Target, the toxin YafO from Enterobacterales: MKALWNSDSYDKFLLPVFKVKPLWETSLLNDFISYKSSQFGTIPAIFGKDDVYTEPNSIVSSRLYHIHLMTGESDRKGKNKQNWTSNSALVYTKHIKADDVYSLLAIFPTNAHSFARNNVIMKELASYANKFHKNPNP

Starting antibody Fv: VH: QITLKESGPTLVKPTQTLTLTCTFSGFSRPFSFIGASWIRQPPGKALEWLASILFKNFKNYNPSLKSRLTVTKDTSKNQVVLTMTNMDPVDTATYYCAREFFPDFDYWGQGTLVTVSS VL: DIQMTQSPSSLSTSVGDRVTITCRASQDISGWLAWYQQKPGKAPKLLIYDATSLESGVASRFSGSGSGTDFTFTISSLQPEDVATYFCQQQSWNPYTFGQGTKLEIK

The site had two sides. The heavy chain covered a hydrophobic patch at target V52 and V60, next to R63, and reached across to I96, K97 and K134. The light chain lay mainly along the target helix carrying K123, A126 and S127. Numbering is sequential along each chain. All structures and binding effects here were computed from modelled interfaces, not measured.

## Design 1: light-chain S92Y

Following light-chain S92Y, the complex showed essentially unchanged predicted binding. This CDR-L3 residue kept its backbone hydrogen bonds to target S58 and K123, while its side chain traded a hydrogen bond to K123 for packing. The starting sequence remained the template.

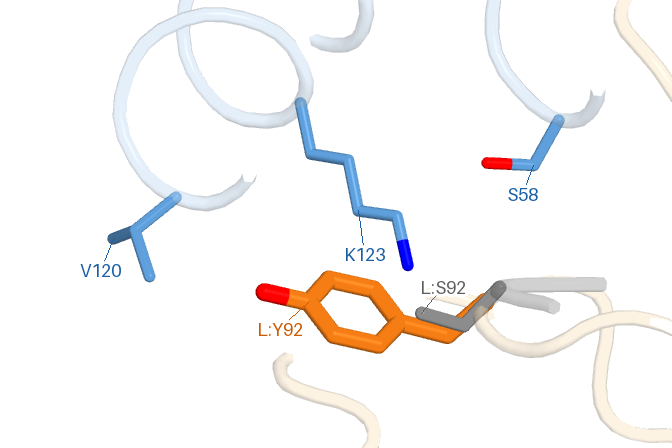
Light-chain S92Y near target S58 and K123, with the old side chain gray, the new one orange and target residues blue. Only one of the repeated predictions is pictured each time, with dashes for its possible hydrogen bonds; the text goes by what most predictions agree on, which may be fewer bonds.

## Design 2: light-chain W93D

The computed verdict on light-chain W93D was improved binding. The tryptophan had rested against target N119 and K123. Aspartate instead formed a salt bridge with K123, and light-chain Y96 gained contact with target S58. The lysine apparently preferred an opposite charge to an aromatic face. This design became the template.

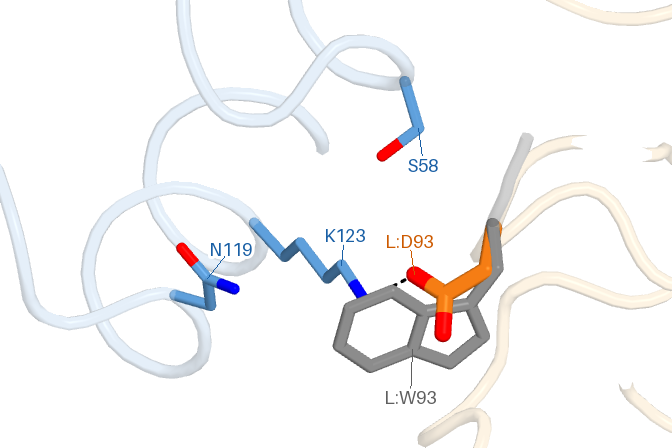
Light-chain W93D with target S58, N119 and K123.

## Design 3: heavy-chain F55H

Heavy-chain F55H was predicted to make the antibody bind worse. In CDR-H2, phenylalanine had packed against target V52, V60 and R63. Histidine added a hydrogen bond to R63 but lost V52, suggesting that the polar contact did not repay the lost hydrophobic cover. The template kept F55.

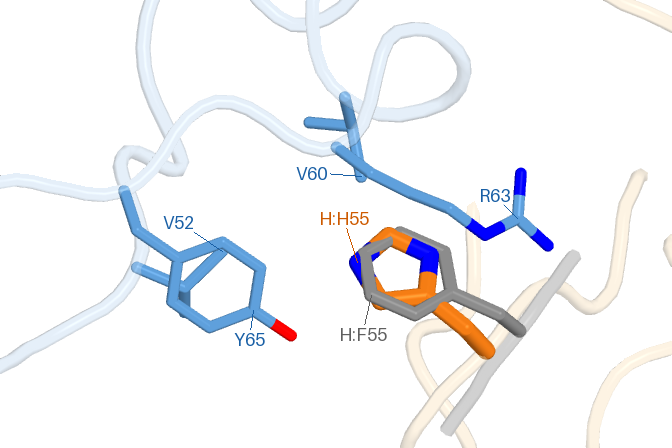
Heavy-chain F55H with target V52, V60 and R63.

## Design 4: heavy-chain S28G

In this antibody, heavy-chain S28G reduced predicted binding and was not kept. Neither residue made a persistent contact with the target, so the contacts did not explain the result. Glycine may have loosened CDR-H1.

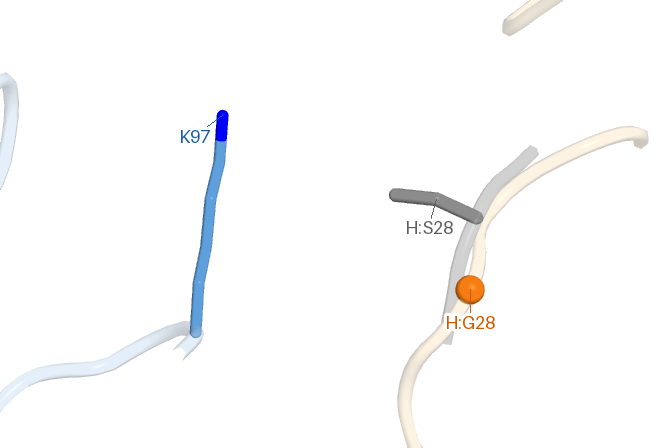
Heavy-chain S28G with target K97.

## Design 5: heavy-chain F55W

In silico, heavy-chain F55W left affinity about the same. Tryptophan retained the packing against target V52 and R63, reached Y65, and hydrogen-bonded to the backbone of V60 instead of packing against that residue. A larger aromatic seemed acceptable, but even with new hydrogen bonds elsewhere it did not displace the template.

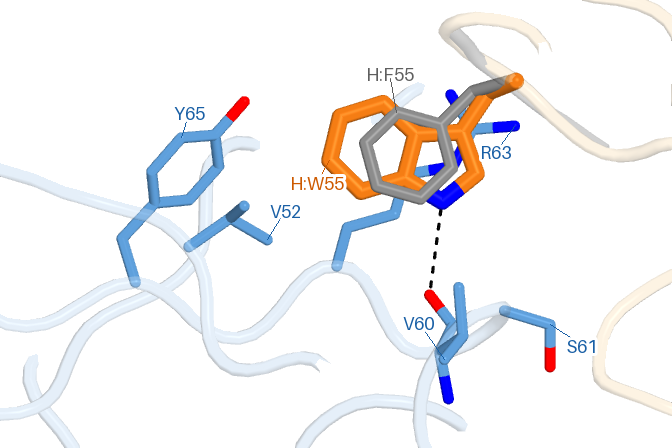
Heavy-chain F55W with target V52, V60, R63 and Y65.

## Design 6: heavy-chain F58T

Heavy-chain F58T was predicted to be strongly unfavorable. The phenylalanine had lain against target T54 and V60. With threonine, the antibody could not be placed reliably on the target, leaving no new contacts to interpret. The ring was probably an important anchor, and it stayed in the template.

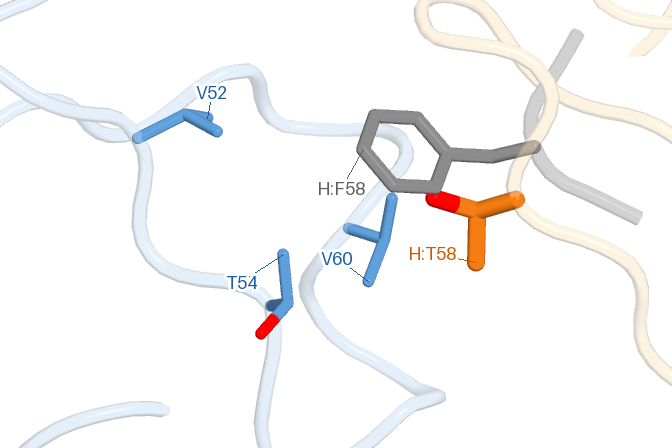
Heavy-chain F58T with target V52, T54 and V60.

## Design 7: heavy-chain F102V

After heavy-chain F102V, the modelled complex showed improved binding. This CDR-H3 phenylalanine had touched target S61, S62, I96, N130 and H133, whereas valine kept only N130 and H133. Lost contacts alone could not account for a gain, though the ring may have been crowded. Valine was carried forward.

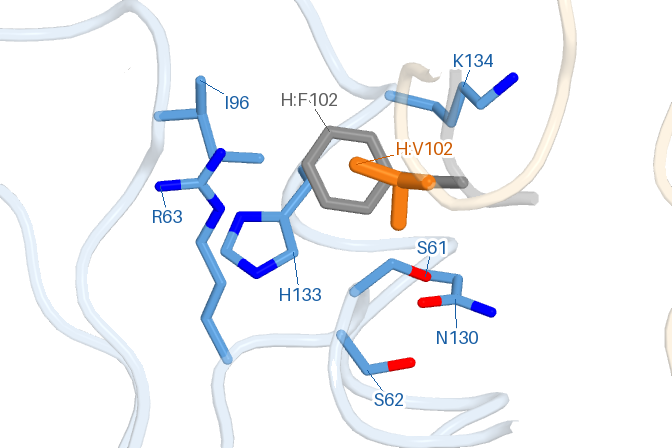
Heavy-chain F102V with target S61, S62, I96, N130 and H133.

## Design 8: heavy-chain G35D

For heavy-chain G35D, the prediction was stronger binding. Glycine had made no lasting target contact, while aspartate formed a salt bridge with target R63, the likeliest source of the gain. New packing also appeared between heavy-chain V102 and target K134, light-chain W32 and target I59, and light-chain N94 and target S58. The mutation joined the template.

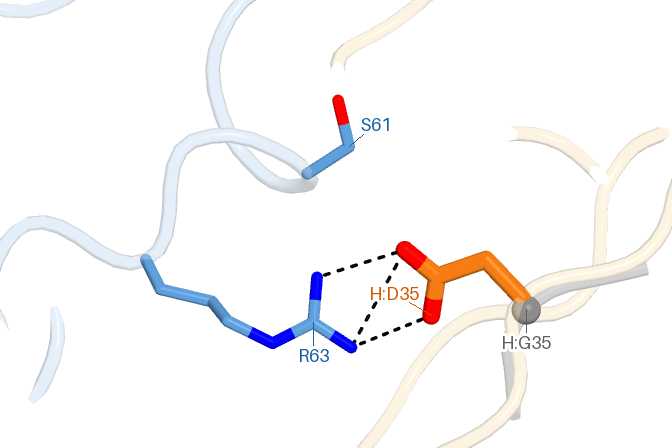
Heavy-chain G35D with target S61 and R63.

## Design 9: heavy-chain F55D

Heavy-chain F55D made the antibody a poorer predicted binder. Aspartate formed a salt bridge with target R63 and a hydrogen bond to Y65, but gave up V52 and V60, and neighbouring packing thinned. As with histidine, polar bonds seemed a poor exchange for covering the hydrophobic patch. The template was unchanged.

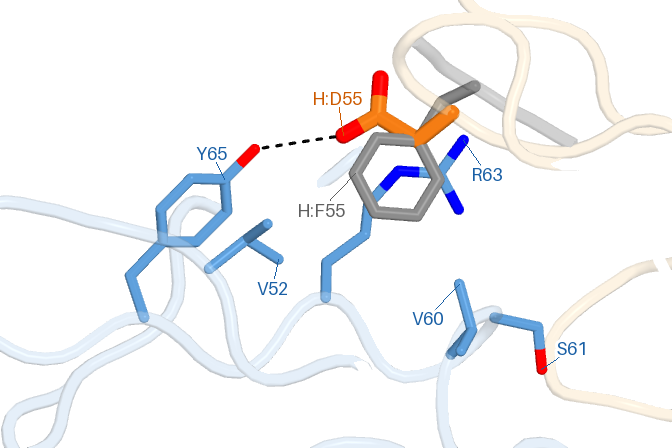
Heavy-chain F55D with target V52, V60, R63 and Y65.

## Design 10: heavy-chain R29K

Heavy-chain R29K did not appreciably alter computed binding. Like arginine, lysine packed against target K97, and it added a hydrogen bond to that residue's backbone and a salt bridge with target D99. The cost of shedding water may have offset these bonds. Arginine stayed.

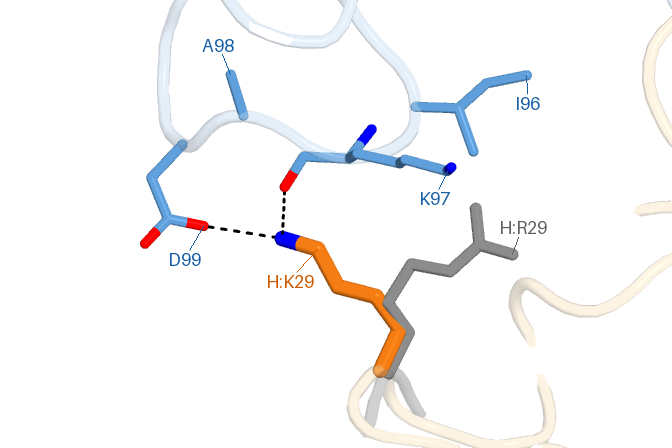
Heavy-chain R29K with target K97 and D99.

## Design 11: light-chain S92Y

On the updated template, light-chain S92Y was expected to leave affinity much as it was. Tyrosine again kept the backbone bonds and replaced serine's side-chain hydrogen bond to target K123 with packing. Hydrogen bonds appeared elsewhere, but light-chain D93 lost its salt bridge, so gains and losses perhaps cancelled. The mutation was not retained.

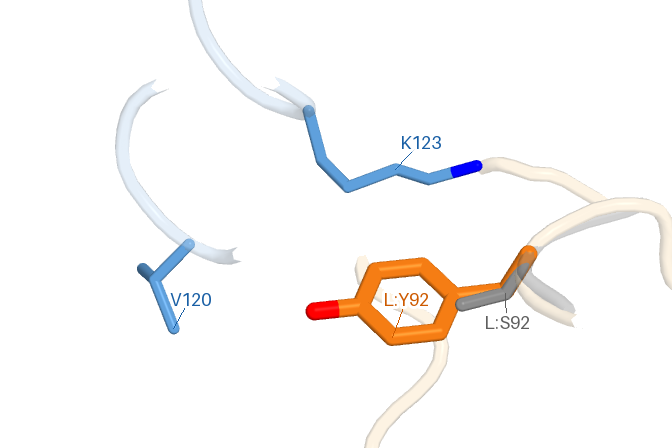
Light-chain S92Y with target V120 and K123.

## Design 12: light-chain W32S

Light-chain W32S had little predicted effect. The CDR-L1 tryptophan had spread over target I59, K123, A126 and S127, while serine held no steady contact. Heavy-chain R29 gained a hydrogen bond to the backbone of target I96. The tryptophan stayed, though it apparently contributed less than its footprint suggested.

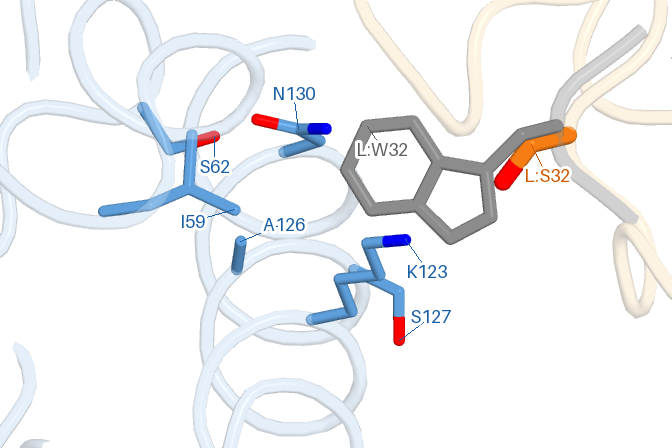
Light-chain W32S with target I59, K123, A126 and S127.

## Design 13: light-chain D93T

With light-chain D93T, the complex showed similar modelled binding. A hydrogen bond replaced the salt bridge to target K123, suggesting that a neutral polar partner could serve about as well as a charged one. The template kept aspartate.

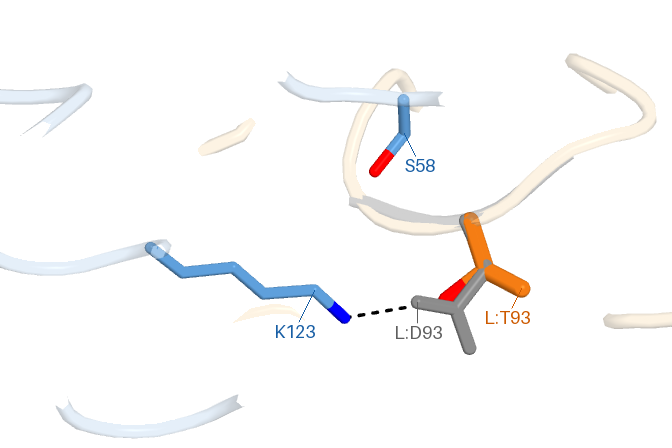
Light-chain D93T with target S58 and K123.

## Design 14: light-chain D93G

The verdict on light-chain D93G was reduced predicted binding, and aspartate again stayed. Glycine lost the salt bridge and only grazed target K123, while light-chain N94 lost contact with target S58. Across the residues tried here, the advantage seemed to come from a polar bond to the lysine.

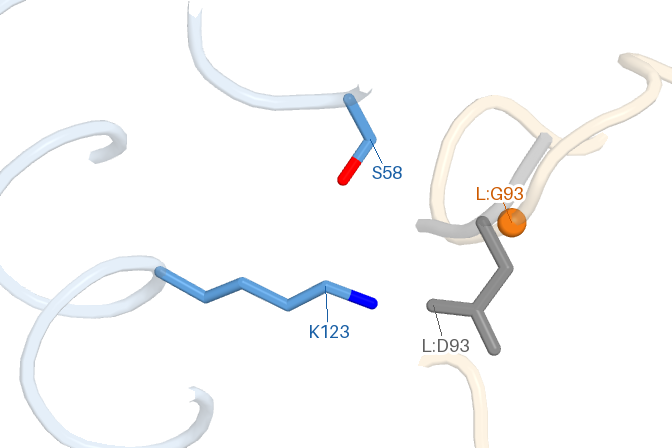
Light-chain D93G with target S58 and K123.

## The resulting antibody

Highest-ranked design: VH: QITLKESGPTLVKPTQTLTLTCTFSGFSRPFSFIDASWIRQPPGKALEWLASILFKNFKNYNPSLKSRLTVTKDTSKNQVVLTMTNMDPVDTATYYCAREFVPDFDYWGQGTLVTVSS VL: DIQMTQSPSSLSTSVGDRVTITCRASQDISGWLAWYQQKPGKAPKLLIYDATSLESGVASRFSGSGSGTDFTFTISSLQPEDVATYFCQQQSDNPYTFGQGTKLEIK

It carried light-chain W93D with heavy-chain F102V and G35D, ranked far above the start in predicted binding, and had a confidently modelled interface.

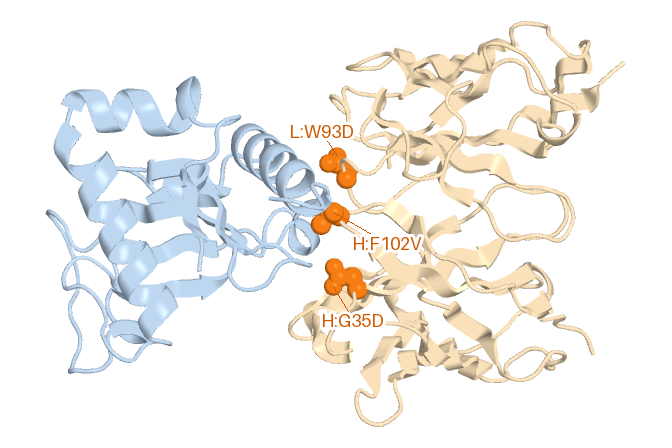
The final complex, with the target pale blue, the antibody pale orange and the mutated side chains as orange spheres.

Against YafO, the predictions favored aromatic cover for the hydrophobic patch and polar partners for the basic residues. Heavy-chain F55 and F58, alongside L54, covered the area around target V52 and V60, with tryptophan tolerated at 55. Aspartate at heavy-chain 35 suited target R63, and aspartate or threonine at light-chain 93 suited target K123. Heavy-chain D104 paired with target K134, although it was never varied. Beside target N130 and H133, heavy-chain 102 did better with compact valine than with phenylalanine.

Heavy-chain 29 and light-chain 32 and 92 tolerated the substitutions tried. The predictions argued against glycine at heavy-chain 28 or light-chain 93, and against trading the rings at heavy-chain 55 and especially 58 for smaller polar side chains.